# A nanobody against bacterial NifU

The target is a bacterial protein of the group "nitrogen fixation protein NifU and related proteins".

Target sequence: MIDDLRELYQEVILDHGKNPRNFRHPDDANREAKGENPMCGDRFMVYLTLKDGVVDDVAFQGRGCAISTASASMMTELVHGKTAEEAETLFHAFHELCTQDEPDIPEGVDDETMEKLMVMSGVRQFPVRVKCATLAWHAMNAALHGEATASSDQY

Starting nanobody: QVQLQESGGGLVQAGGSLRLSCAASGNTSRTFVMGWYRQAPGKEREFVASIMRSGYAAYADSVKGRFTISRDNAKNTVYLQMNSLKPEDTAVYYCAVYSLRRYYYYDLEQYWGQGTQVTVSS

All structures and binding outcomes here are computed predictions, not measurements.

## The loops around target D111 and M118

The first mutant is Y to W at position 106 in CDR3, numbering sequentially along each chain. The tyrosine only grazes target M118. In the prediction, the mutant looks neither better nor worse than the starting design, which remains our baseline. The tryptophan lies against target P103, apparently to little benefit.

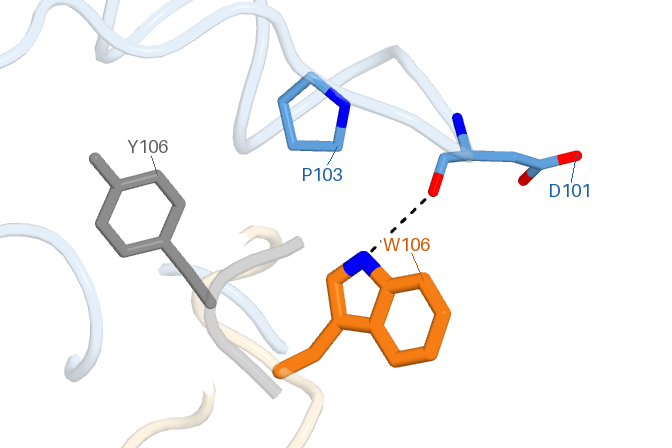
Y to W at position 106 near target D101 and P103, with the old binder overlaid on the new pose (old side chain gray, new orange, target blue). In every panel, a dashed line is a polar contact in that particular model; some don't hold up in repeat predictions, and the text doesn't count them.

Next come F to R at position 32, A to P at 57 and L to T at 108. F32 rests on target D111, M114 and M118, A57 brushes target L8 and E11, and L108 meets target M118. The predicted outcome is a large loss of affinity. No reliable pose emerges; removing two hydrophobic partners of target M118 may hurt, but so may the proline.

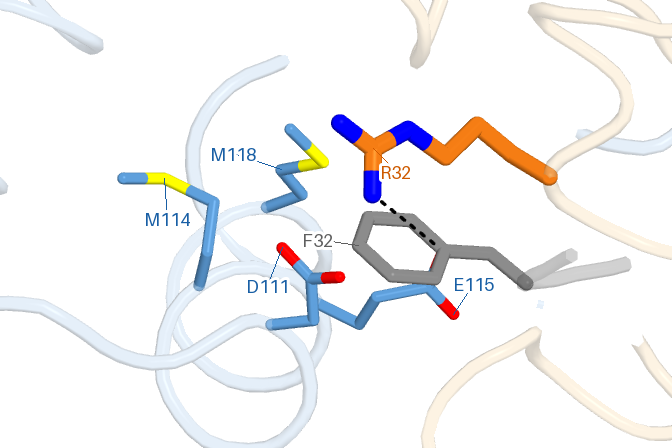
F to R at position 32, with target D111, M114, E115 and M118.

S to P at position 29 replaces a CDR1 serine that just reaches target D111. The bottom line is that predicted binding is unaffected. The proline finds no lasting partner, and binder Y98 stops packing against target D4. The serine seems dispensable.

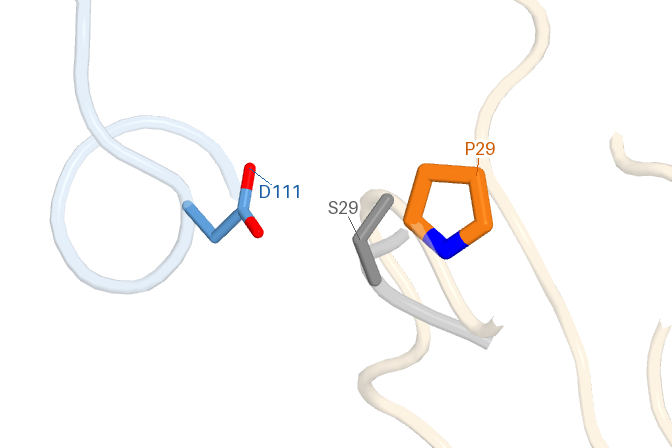
S to P at position 29, beside target D111.

Y to V at position 105 alters a CDR3 residue with no consistent target contact. The modelled binding looks much like the baseline's. The valine picks up target M118 while binder L108 lets go of it, perhaps an even trade.

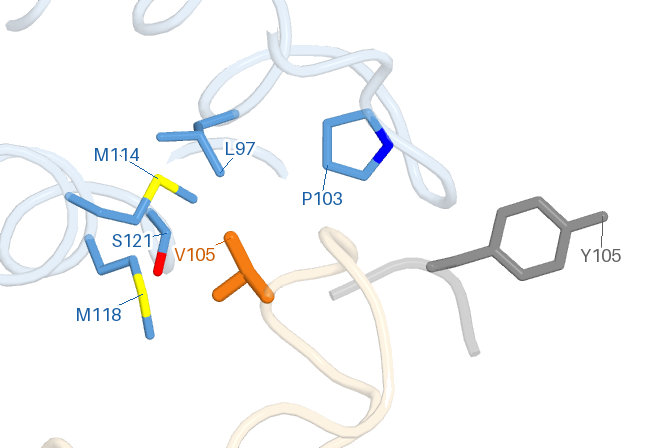
Y to V at position 105 near target L97, P103 and M118, with the old binder overlaid on the new pose.

F to I at position 32 comes with L to K at 100. F32 covers target D111, M114 and M118, and L100 skims the same two methionines. The prediction is a loss of affinity. I32 only grazes target E115, while K100 forms a salt bridge with target D111. The new charge pair may not repay the lost packing, though the two effects cannot be separated.

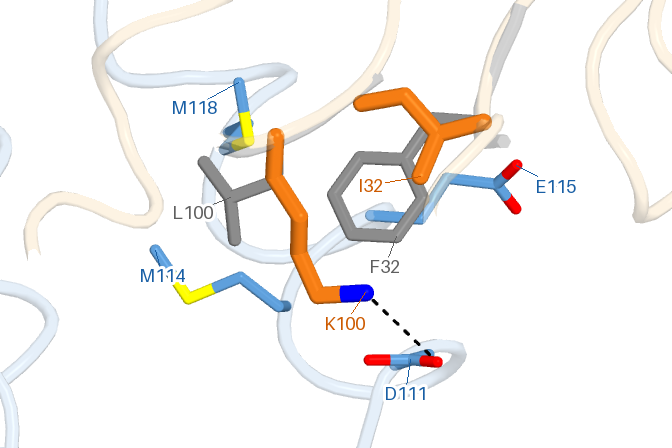
F to I at position 32 and L to K at 100, with target D111, M114, E115 and M118.

F to P at position 32 removes the same ring from target D111, M114 and M118, alongside I to V at 51, which scarcely reaches target L8. On balance, computed binding is unchanged. P32 settles against target E115, binder R53 gains a salt bridge to it, and binder M52 moves from it to target Y9. These gains may offset losses that include binder S54's backbone hydrogen bond to target E115.

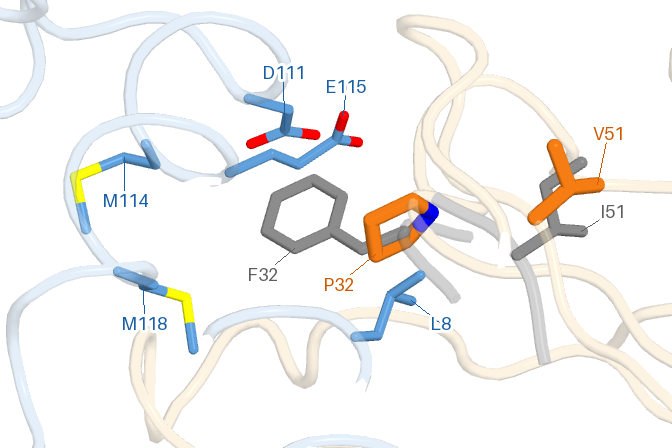
F to P at position 32 and I to V at 51, with target L8, D111, M114, E115 and M118.

## CDR2, CDR1 and the acidic helical surface

The next mutant combines R to K at position 53, Y to R at 59 and Y to F at 98. R53 has a backbone hydrogen bond to target E115, Y59 grazes target E7, and Y98 both packs against and hydrogen-bonds to target D4. It looks like the baseline's equal in predicted binding. K53 keeps the backbone bond, R59 has no steady partner, and F98 still leans on target D4, suggesting that the hydroxyl contributes little.

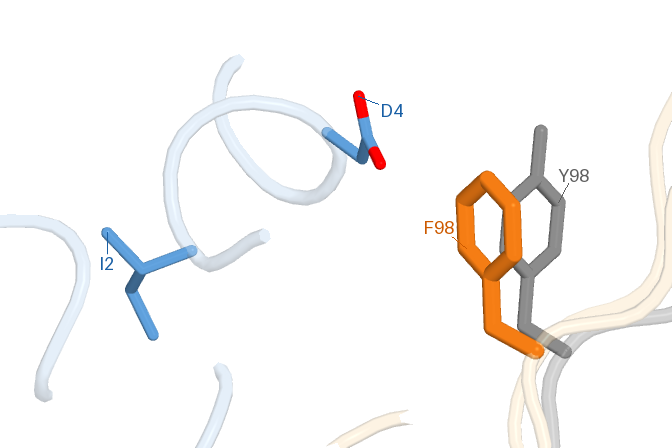
Y to F at position 98, with target I2 and D4.

M to T at position 52 shortens a CDR2 side chain lying across target L8, V12 and E115. The predicted outcome is lower affinity. Threonine keeps target L8 and hydrogen-bonds to E115 but no longer reaches V12. Binder F32 also shifts off target D111 and M114, and binder S54 loses its backbone bond. A small polar residue probably covers this hydrophobic patch poorly.

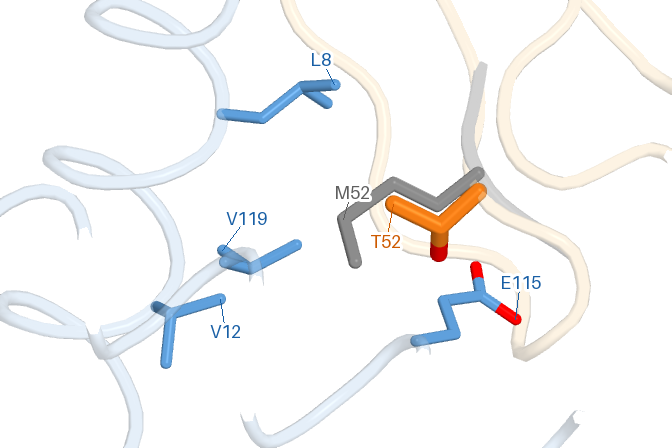
M to T at position 52, with target L8, V12, E115 and V119.

R to N at position 30 is paired with Y to F at 59. R30 forms a salt bridge with target D111, and Y59 skims target E7. The upshot is no change in expected binding. N30 hardly reaches target D111 and F59 has no stable contact, but binder Y98 and Q110 engage target M1, which may compensate.

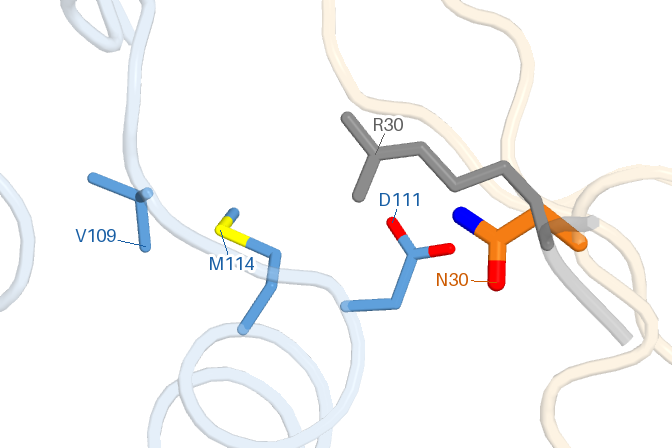
R to N at position 30, with target V109, D111 and M114.

T to I at position 31 changes a CDR1 residue with no persistent target contact. This mutant looks like a better binder in the prediction and becomes the baseline. The isoleucine has no steady partner either, while binder F32 leaves target D111 and M114 and binder S54 loses its backbone bond to target E115. The contacts do not explain the gain.

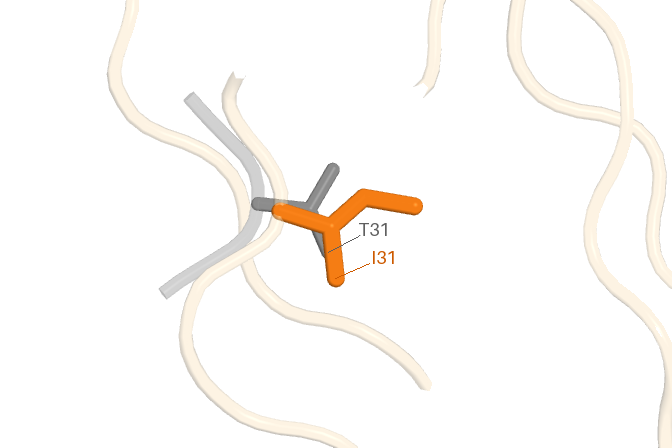
T to I at position 31, with no target residue near enough to draw.

## CDR3 and the patch around target D15

A to T at position 57 comes with Y to P at 105. A57 brushes target L8 and E11, and in this baseline Y105 lies against target L97, P103 and M118. The bottom line is improved predicted binding, and both substitutions carry forward. T57 stays peripheral and P105 has no firm contact, but binder F32, Y56 and L108 gain packing against target Y9, E11 and L5, respectively. Proline may reshape CDR3 and reseat the binder, though neither substitution is tested alone.

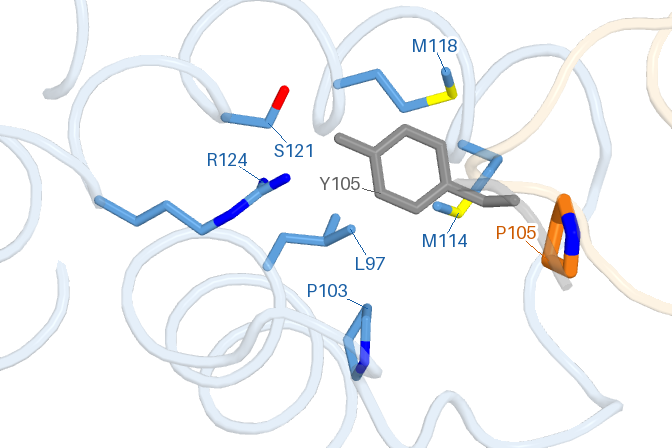
Y to P at position 105, with target L97, P103, M114 and M118.

Next are R to L at position 30 and Y to N at 56. R30 pairs with target D111, while Y56 lies along target E11, V12 and D15, hydrogen-bonding to the last. Predicted affinity falls sharply, and the pose becomes too uncertain to read. Since an earlier mutant tolerates losing R30, I suspect the missing tyrosine, although leucine beside an aspartate could contribute.

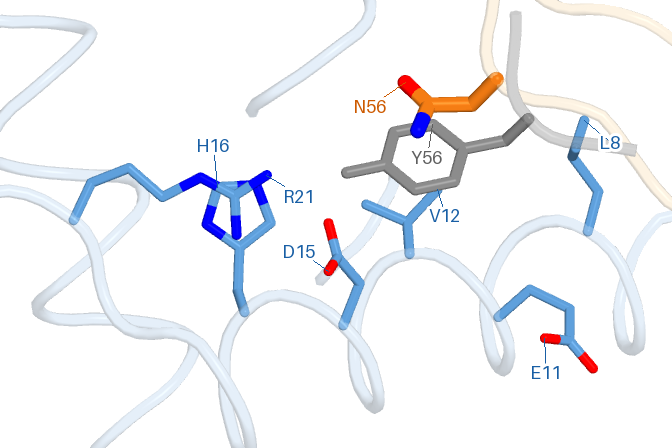
Y to N at position 56, with target E11, V12, D15, H16 and R21.

Y to F at position 106 and L to Y at 108 both fall in CDR3, where Y106 touches target M114 and L108 touches target L5 and M118. The modelled mutant looks like a stronger binder and becomes the baseline. F106 nestles among target L97, D101, P103, M118, S121 and R124, while Y108 keeps target L5. A ring without a hydroxyl is plausibly easier to bury, but the credit belongs to the pair.

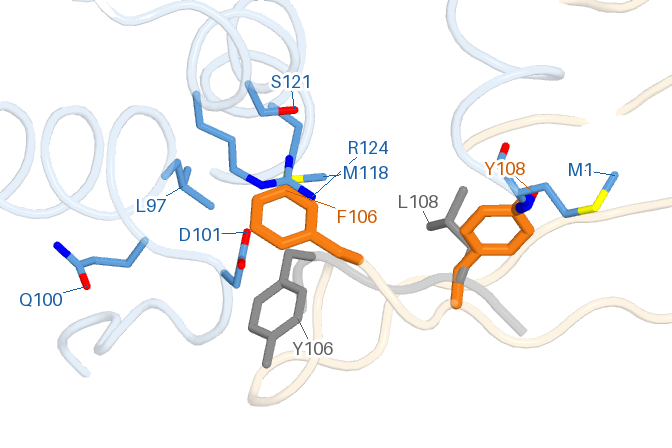
Y to F at position 106 and L to Y at 108 near target M1, L97, M118 and R124, with the old binder overlaid on the new pose.

F to Y at position 32 accompanies Y to R at 56. F32 now rests on target L5 and E115, and Y56 still holds target E11, V12 and D15. The predicted outcome is a large drop in affinity. There is no trustworthy pose to inspect. Arginine may be unable to replace the ring's packing despite the acidic surroundings, or the added hydroxyl at 32 may fit poorly.

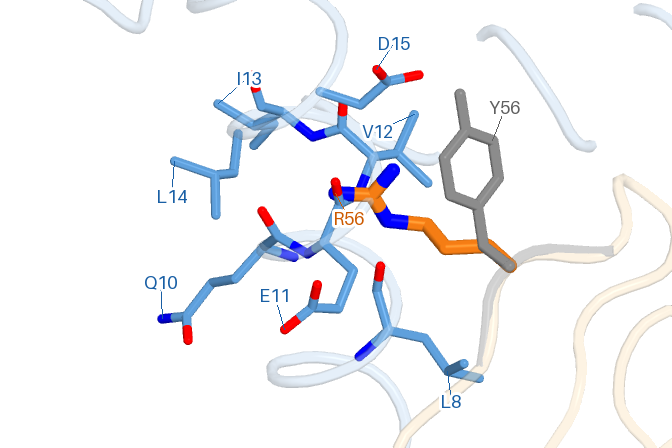
Y to R at position 56 near target E11, V12 and D15, with the mutant overlaid on the earlier pose.

Y to P at position 56 comes with Y to F at 103. Y56 has those same three partners, whereas Y103 only skims target P103 and E107. The net result is far poorer predicted binding. P56 keeps only target V12, F103 has no steady contact, and binder M52 comes off target Y9 and V12. Losing the ring and hydrogen bond at 56 is the likelier cause.

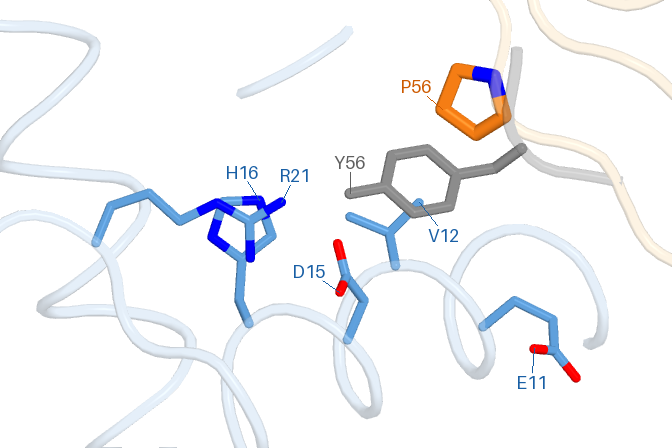
Y to P at position 56, with target E11, V12, D15, H16 and R21.

## The helix face at target L5, L8 and Y9

Here V to P at position 33, M to L at 52 and E to T at 109 come together. V33 touches target L8, M52 spans target L8, Y9 and V12, and E109 has no regular partner. The mutant looks better than the baseline in computed binding, so all three are kept. The pose shifts: P33 meets target L5, L52 covers target L8, Y9 and E115, and T109 stays unengaged. Binder R30 also gains a hydrogen bond to the backbone of target V109. Leucine, like threonine earlier, gives up target V12, so hydrophobic bulk may matter more than that contact, though no substitution is isolated.

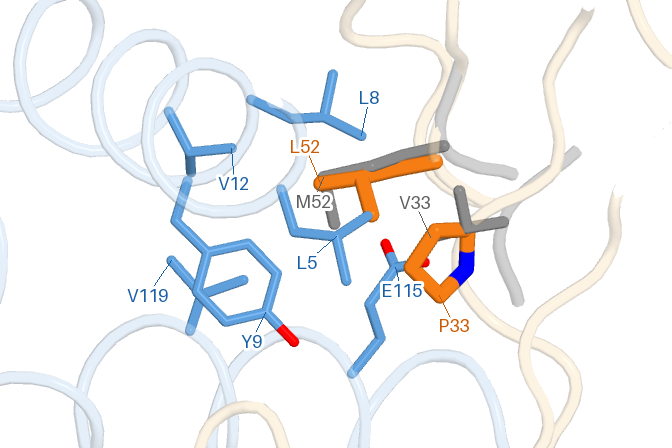
M to L at position 52 and V to P at 33, with target L5, L8, Y9, V12 and E115.

F to E at position 106 replaces a ring that, in the shifted pose, sits among target I2, L5, R6, Y9 and Q125. The prediction is weaker affinity, and the baseline stands. The glutamate merely grazes target R124, and binder P105 loses target G122 and R124. Even with arginines nearby, this site appears to prefer nonpolar packing to a negative charge.

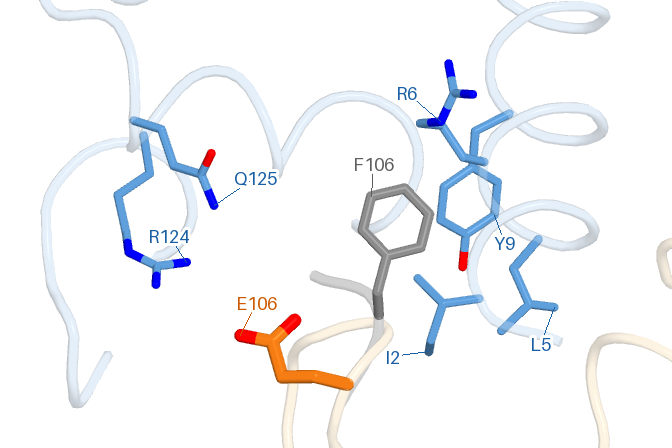
F to E at position 106, with target I2, L5, R6, Y9, R124 and Q125.

## The interface as a whole

The best design carries I31, P33, L52, T57, P105, F106, Y108 and T109. It is predicted to bind far better than the start, with a confidently modelled interface.

Final sequence: QVQLQESGGGLVQAGGSLRLSCAASGNTSRIFPMGWYRQAPGKEREFVASILRSGYTAYADSVKGRFTISRDNAKNTVYLQMNSLKPEDTAVYYCAVYSLRRYYPFDYTQYWGQGTQVTVSS

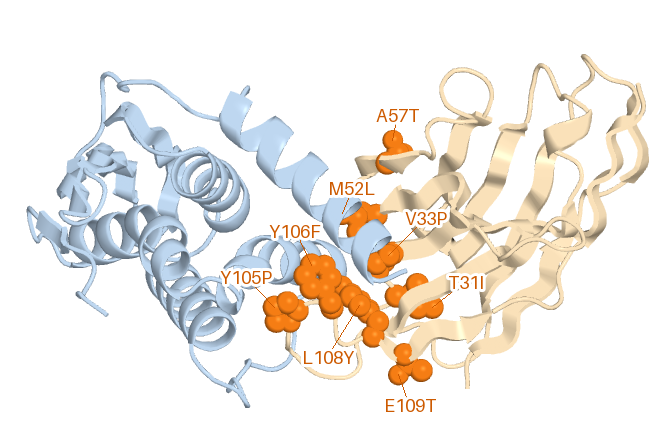
The final complex, with the target pale blue, the binder pale orange and side chains that differ from the start as orange spheres.

The predictions favor hydrophobic cover for target L5, L8 and Y9: a sizeable nonpolar residue at binder position 52 and phenylalanine at 106, supported by P33, Y98 and Y108. They also favor tyrosine at 56, whose ring lies on target V12 and D15 and which hydrogen-bonds to target D15, H16 and R21.

Across the site, binder R30 and R53 pair with target D111 and E112, binder S54 hydrogen-bonds to target E115, and binder F32, L100 and Y103 cover target M114 and M118. Isoleucine at 31 helps for reasons the contacts do not reveal.

The predictions argue against a small polar residue at 52 and an acid at 106. Above all, they favor leaving Y56 alone: every mutant that replaces it, always alongside another substitution, is predicted to bind far worse.